Nanobody design against a bacterial HTH arsR-type domain-containing protein

Target, HTH arsR-type domain-containing protein: MITDSEMDGVFQALAHATRREILDHLRDEPGIPVGQLAKKFDVSRIAVMAHLSVLERANLIVSEKDGRTRKLYLNAVPIQQIHQRWTDSFSEHFASRVTTLKQAAEQAAKQGE

Starting nanobody, numbered sequentially along the chain: EVQLVESGGGLVQPGGSLRLSCAASGRTSSIAIMAWFRQAPGQEREFVAGISLIFEYTLYADSVRGRFTNSRDNSKNTLYLQMNSLRAEDTAVYYCAAFTRPSPDYYEPTEIFNYWGQGTLVTVSS

All structures and binding outcomes described here were computational predictions, and none was measured.

1. I33T+F99I scored below the starting sequence, which remained the parent. Binder Ile33 had rested against target Ile46, Met49 and Ala50, and binder Phe99 against Ala50. The variant could not be placed reliably on the target. Smaller side chains may have covered this nonpolar patch less well.

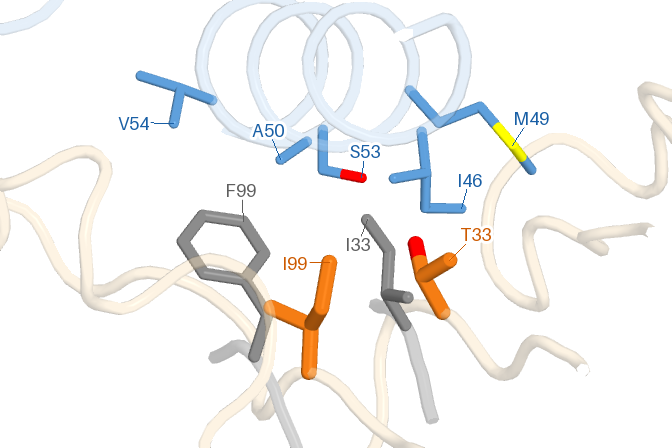
I33T+F99I, with old side chains in gray, new ones in orange, and target Ile46, Met49, Ala50, Ser53 and Val54 in blue. Only one of the repeated predictions is pictured each time, with dashes for its possible hydrogen bonds; a bond that most other predictions lack is treated as absent in the text.

2. A32D+Y107D improved predicted binding and became the parent sequence. In CDR1, Ala32 had only grazed target Ser53, whereas Asp32 hydrogen-bonded to it and formed a salt bridge with target Arg57. In CDR3, Asp107 met target Val43, where Tyr107 had lacked a steady partner. Binder Asp62 also gained a salt bridge with target Arg45. Acidic groups probably suited this arginine-bearing surface.

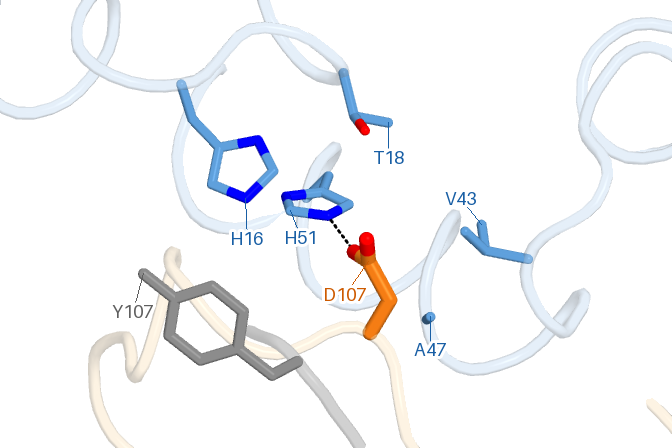
Y107D, shown with target His16, Thr18, Val43, Ala47 and His51.

3. With D32A+E56Y+D105I, predicted binding was reduced, and the parent sequence was kept. Binder Asp32 had paired with target Arg57 and binder Glu56 with target Lys65 and Arg70, while binder Asp105 had only brushed target His16. The variant gave no dependable model of the complex, but removing three negative charges plausibly weakened its attraction to the basic residues.

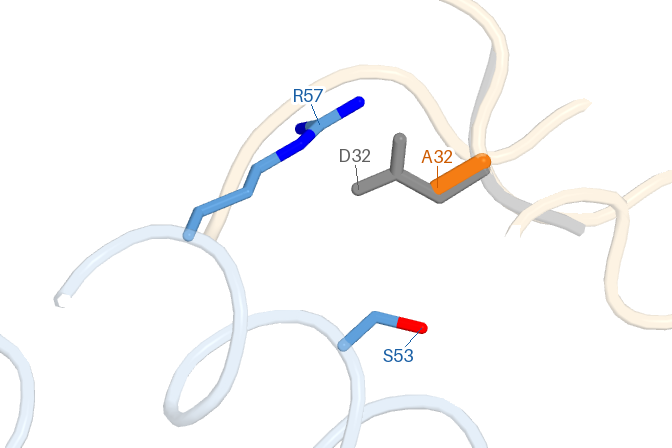
D32A, shown with target Ser53 and Arg57.

4. P102T scored above the parent sequence and was carried forward. Pro102 in CDR3 had touched target Val54, yet Thr102 held no steady contact. Binder Arg101 now lay against target Arg57 and binder Asp105 paired with target Arg19, while the backbone of binder Pro104 lost a hydrogen bond to target His16. The benefit may have been indirect, with the loop rearranging once a rigid proline was gone.

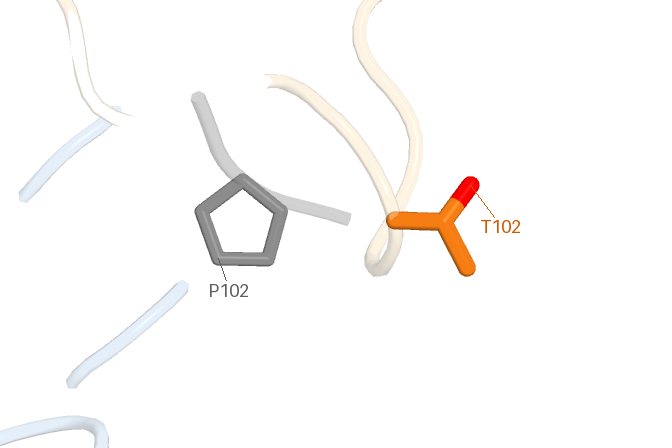
P102T, with the old binder laid onto the new pose and no target residue near enough to draw.

5. F55Y+L59D was inferior by the score and was dropped. In CDR2, Tyr55 added hydrogen bonds to target Glu56 and the backbone of target Leu52, but lacked Phe55's contact with target Ile61 and its backbone hydrogen bond to target Arg70. Binder Asp59 formed a salt bridge with target Arg45 but gave up leucine's contact with target Ile46, and binder Tyr60 and Asp62 lost their bonds to that arginine. The new polar bonds apparently did not repay these losses.

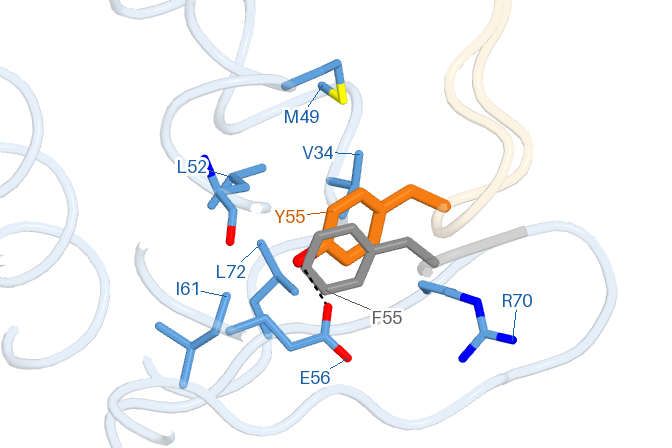
F55Y, shown with target Val34, Met49, Leu52, Glu56, Ile61, Arg70 and Leu72.

6. I31L+I54L scored below the parent sequence and was not kept. Binder Leu54 touched target Ser53 and Glu56 just as isoleucine had, and binder position 31 went from no steady contact to a marginal one with target Arg57. Binder Leu59 also reached target Met49. These contacts did not explain the decline.

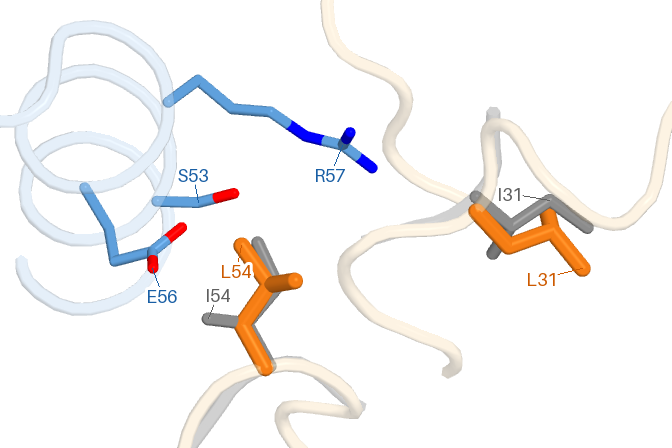
I31L+I54L, shown with target Ser53, Glu56 and Arg57.

7. D32P+Y57E+D107I greatly reduced predicted binding and was discarded. Binder position 32 lost its salt bridge to target Arg57, position 57 its contact with target Val34, and position 107 its hydrogen bond to target His51. Binder Tyr60 and Asp62 also let go of target Arg45. New nonpolar contacts with target Ile46 and Val54 seemingly could not offset losses spread across all three CDRs.

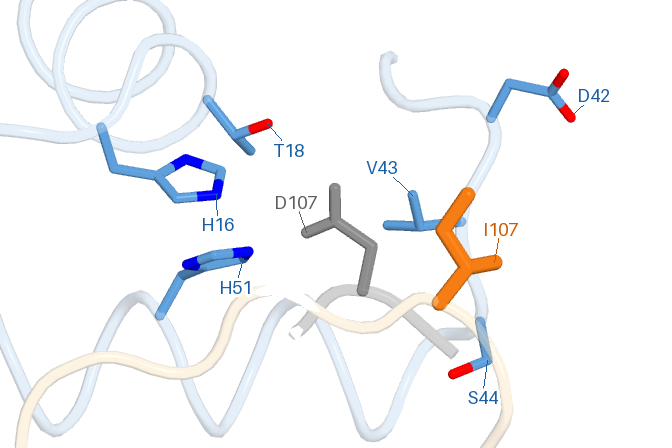
D107I, shown with target His16, Thr18, Asp42, Val43, Ser44 and His51.

8. D32P alone scored below the parent sequence, so Asp32 stayed. Proline still sat against target Ser53 but could not form the salt bridge to target Arg57. The salt bridges from binder Asp62 and Asp105 also disappeared, although some other contacts formed. This suggested that binder position 32 contributed through its charge, though proline may also have strained the loop.

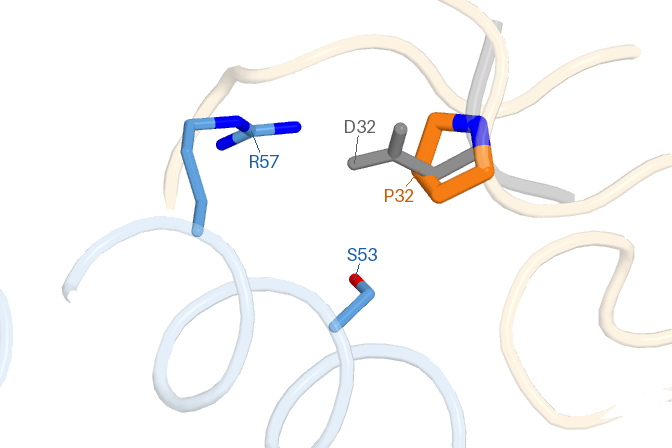
D32P, shown with target Ser53 and Arg57.

9. D107I on its own reduced predicted binding and was set aside. Binder Asp107 had touched target Val43 and hydrogen-bonded to target His51, and isoleucine kept neither contact. Binder Asp105 also lost its salt bridge to target Arg19. A short hydrogen-bond acceptor seemed to fit beside the histidine better than a branched hydrocarbon.

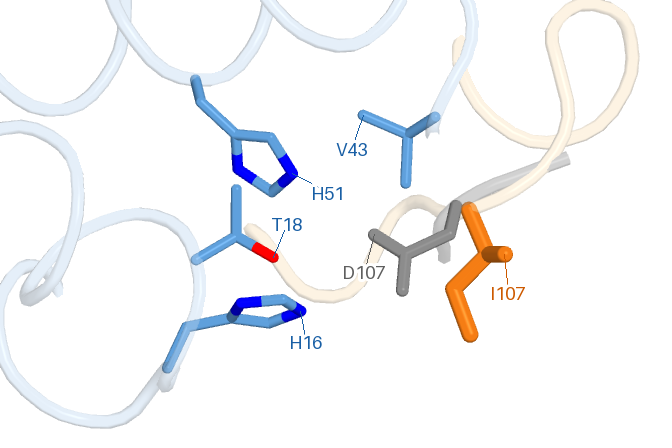
D107I, shown with target His16, Thr18, Val43 and His51.

10. The I112L+F113D variant was inferior by the score, leaving the parent sequence in place. In CDR3, position 112 moved from target Ala47 to Ala50, and Asp113 lost the contact that phenylalanine had made with target Ile46. Binder Phe37 reached Ile46, but binder Leu59 left it, and binder Glu56 lost its salt bridge to target Arg70. Replacing a ring with a charge beside a nonpolar residue was a likely, though not isolated, cause.

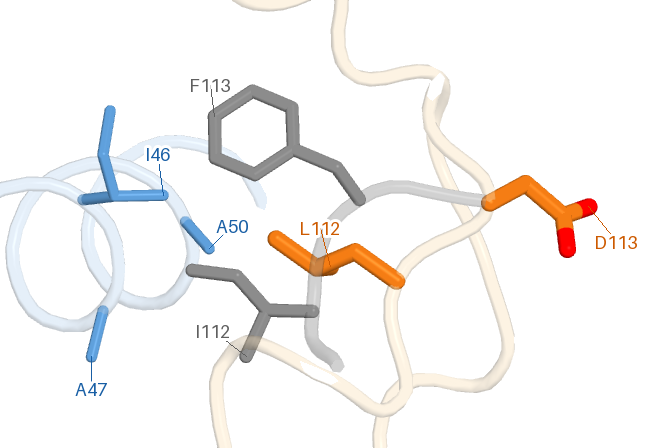
I112L+F113D, shown with target Ile46, Ala47 and Ala50.

11. Predicted binding was reduced for D32N+L59N, and neither mutation was retained. Binder Asn32, similar in shape to aspartate but neutral, kept target Ser53 and lost the salt bridge to target Arg57. Binder Asn59 stayed on target Arg45 but lost target Ile46, as Asp59 had in variant 5. Either the missing charge or the missing hydrophobic contact could have been responsible.

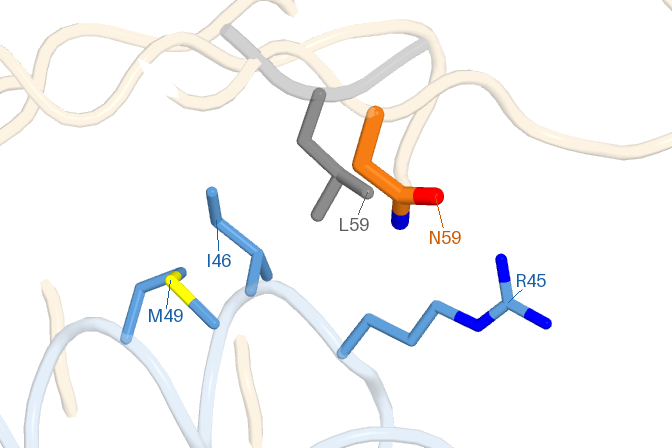
L59N, shown with target Arg45, Ile46 and Met49.

12. Y57I+T58P+P104M scored far above the parent sequence and replaced it. Binder Ile57 kept tyrosine's contacts with target Val34 and Met49 and added target Arg70, while position 58 had no steady partner before or after. Unlike the proline it replaced, binder Met104 lay against target Ala50 and His51, and its backbone hydrogen-bonded to target Arg19. Binder Phe55 and Leu59 closed onto target Met49, and the backbone of binder Ser29 bonded to target Arg57, although binder Tyr60 and Asp62 released target Arg45. Fuller nonpolar coverage of the helix probably helped, but no single mutation could be credited.

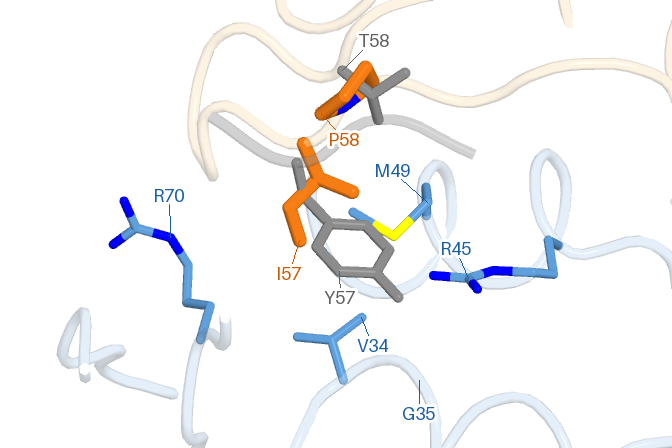
Y57I+T58P, shown with target Val34, Gly35, Arg45, Met49 and Arg70.

13. F99D+S103D+P109Y scored far below the new parent sequence and was rejected. Binder Asp99 scarcely reached target Ala50, on which Phe99 had rested, and Asp103 lost serine's faint contacts, while Tyr109 remained on target Ile46. The nanobody shifted on the target, and binder Phe55 and Met104 came away from target Met49 and Ala50, respectively. Added charge near the nonpolar patch, or extra bulk at position 109, may have displaced it.

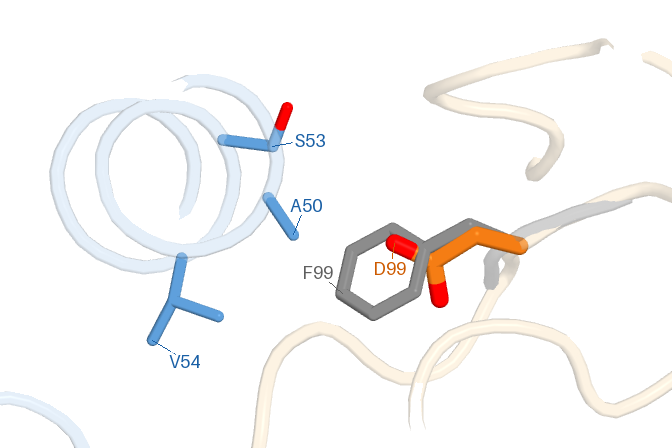
F99D, shown with target Ala50, Ser53 and Val54.

14. With S29R+S30T+D107N, predicted binding was sharply reduced, and the parent sequence stood. Binder Arg29 preserved the backbone hydrogen bond to target Arg57, and Thr30 lost only a glancing contact with it. Binder Asn107 lost aspartate's contacts with target Ala47 and His51 and hardly reached target Val43. That pointed to a need for the charge at position 107, though a new arginine near target Arg57 may also have hurt.

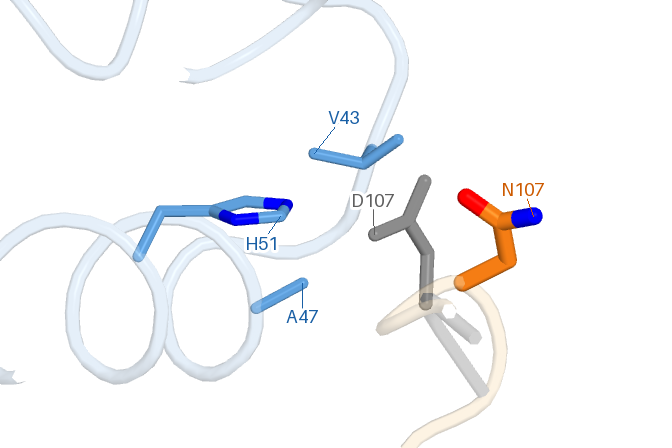
D107N, shown with target Val43, Ala47 and His51.

15. I31L by itself was inferior by the score and was not adopted. Both side chains at this CDR1 position merely skimmed target Arg57, so the contacts offered no explanation.

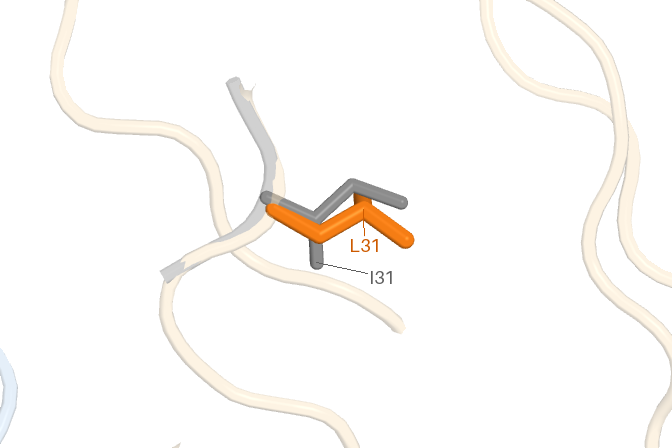
I31L, with no target residue near enough to draw.

16. S29E+I57L+S103I scored below the parent sequence and was dropped. Binder Glu29 lost the backbone hydrogen bond to target Arg57, which may have been the cost. Binder Leu57 retained isoleucine's partners, and Ile103 settled against target Gln12. Binder Glu56 gained a salt bridge to target Lys65, and binder Tyr60 and Asp62 regained their bonds to target Arg45, without rescuing the variant.

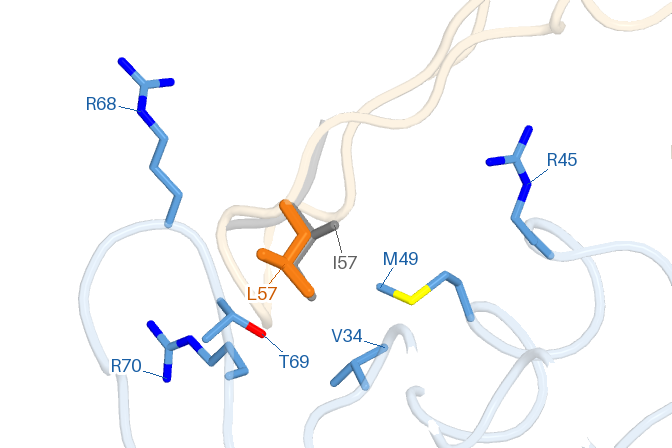
I57L, shown with target Val34, Arg45, Met49, Arg68, Thr69 and Arg70.

17. M104D+D107T reduced predicted binding and was not carried forward. Binder Met104 had engaged target Arg19, Ala50 and His51, and binder Asp107 had engaged target Val43, Ala47 and His51. Neither replacement held a steady contact, and a new one between binder Tyr106 and target His51 apparently did not compensate.

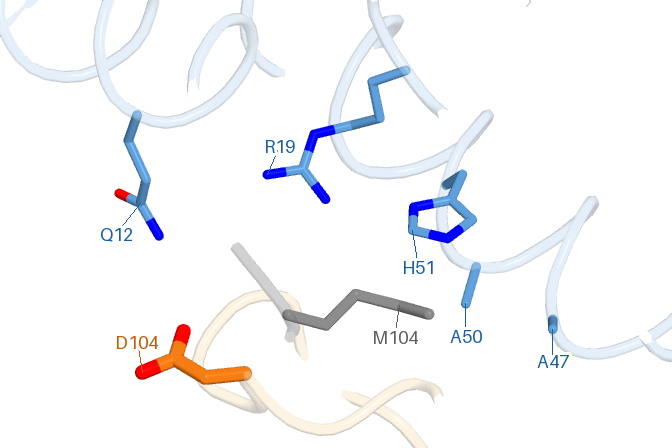
M104D, shown with target Gln12, Arg19, Ala47, Ala50 and His51.

The best design was variant 12, which carried A32D+Y57I+T58P+P102T+P104M+Y107D relative to the start. It scored far above the starting nanobody, and its interface was predicted with confidence.

Final sequence: EVQLVESGGGLVQPGGSLRLSCAASGRTSSIDIMAWFRQAPGQEREFVAGISLIFEIPLYADSVRGRFTNSRDNSKNTLYLQMNSLRAEDTAVYYCAAFTRTSMDYDEPTEIFNYWGQGTLVTVSS

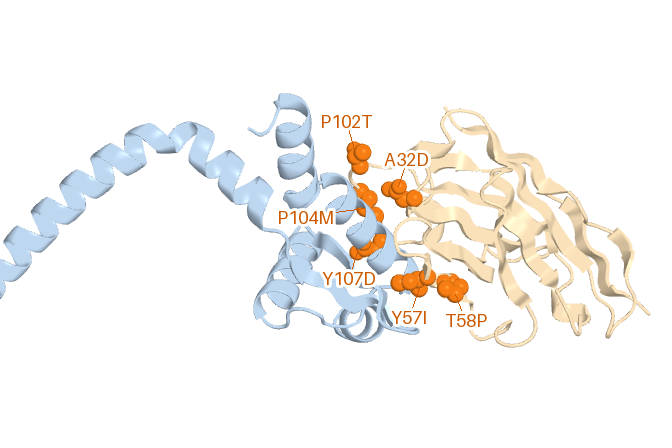
The final complex, with the target in pale blue, the binder in pale orange and side chains that differ from the start as orange spheres.

Overall, the predictions favored hydrophobic coverage of the target helix bearing Ile46, Ala47, Met49 and Ala50. Binder Phe47, Leu59, Pro109 and Phe113 surrounded target Ile46, while binder Ile33, Ile57, Phe99, Met104 and Ile112 covered the rest of that face. Binder Phe55 spanned the helix and the neighboring strands. Mutations at these positions were only tried in combination, and Phe47 was never changed, so their individual roles remained inferences.

Around this core, the predictions favored acidic side chains with specific partners: binder Asp32 with target Arg57, binder Asp107 with target His51, and binder Glu56 with target Arg70. Single mutations supported both aspartates, as well as threonine over proline at binder position 102 and isoleucine over leucine at 31.

The changes to avoid, by these predictions, were removing those acids or putting small polar or charged residues at binder positions 33, 59, 99, 104 or 113, since every variant that did so scored lower. Extra salt bridges to target Arg45 did not make up for contacts lost elsewhere.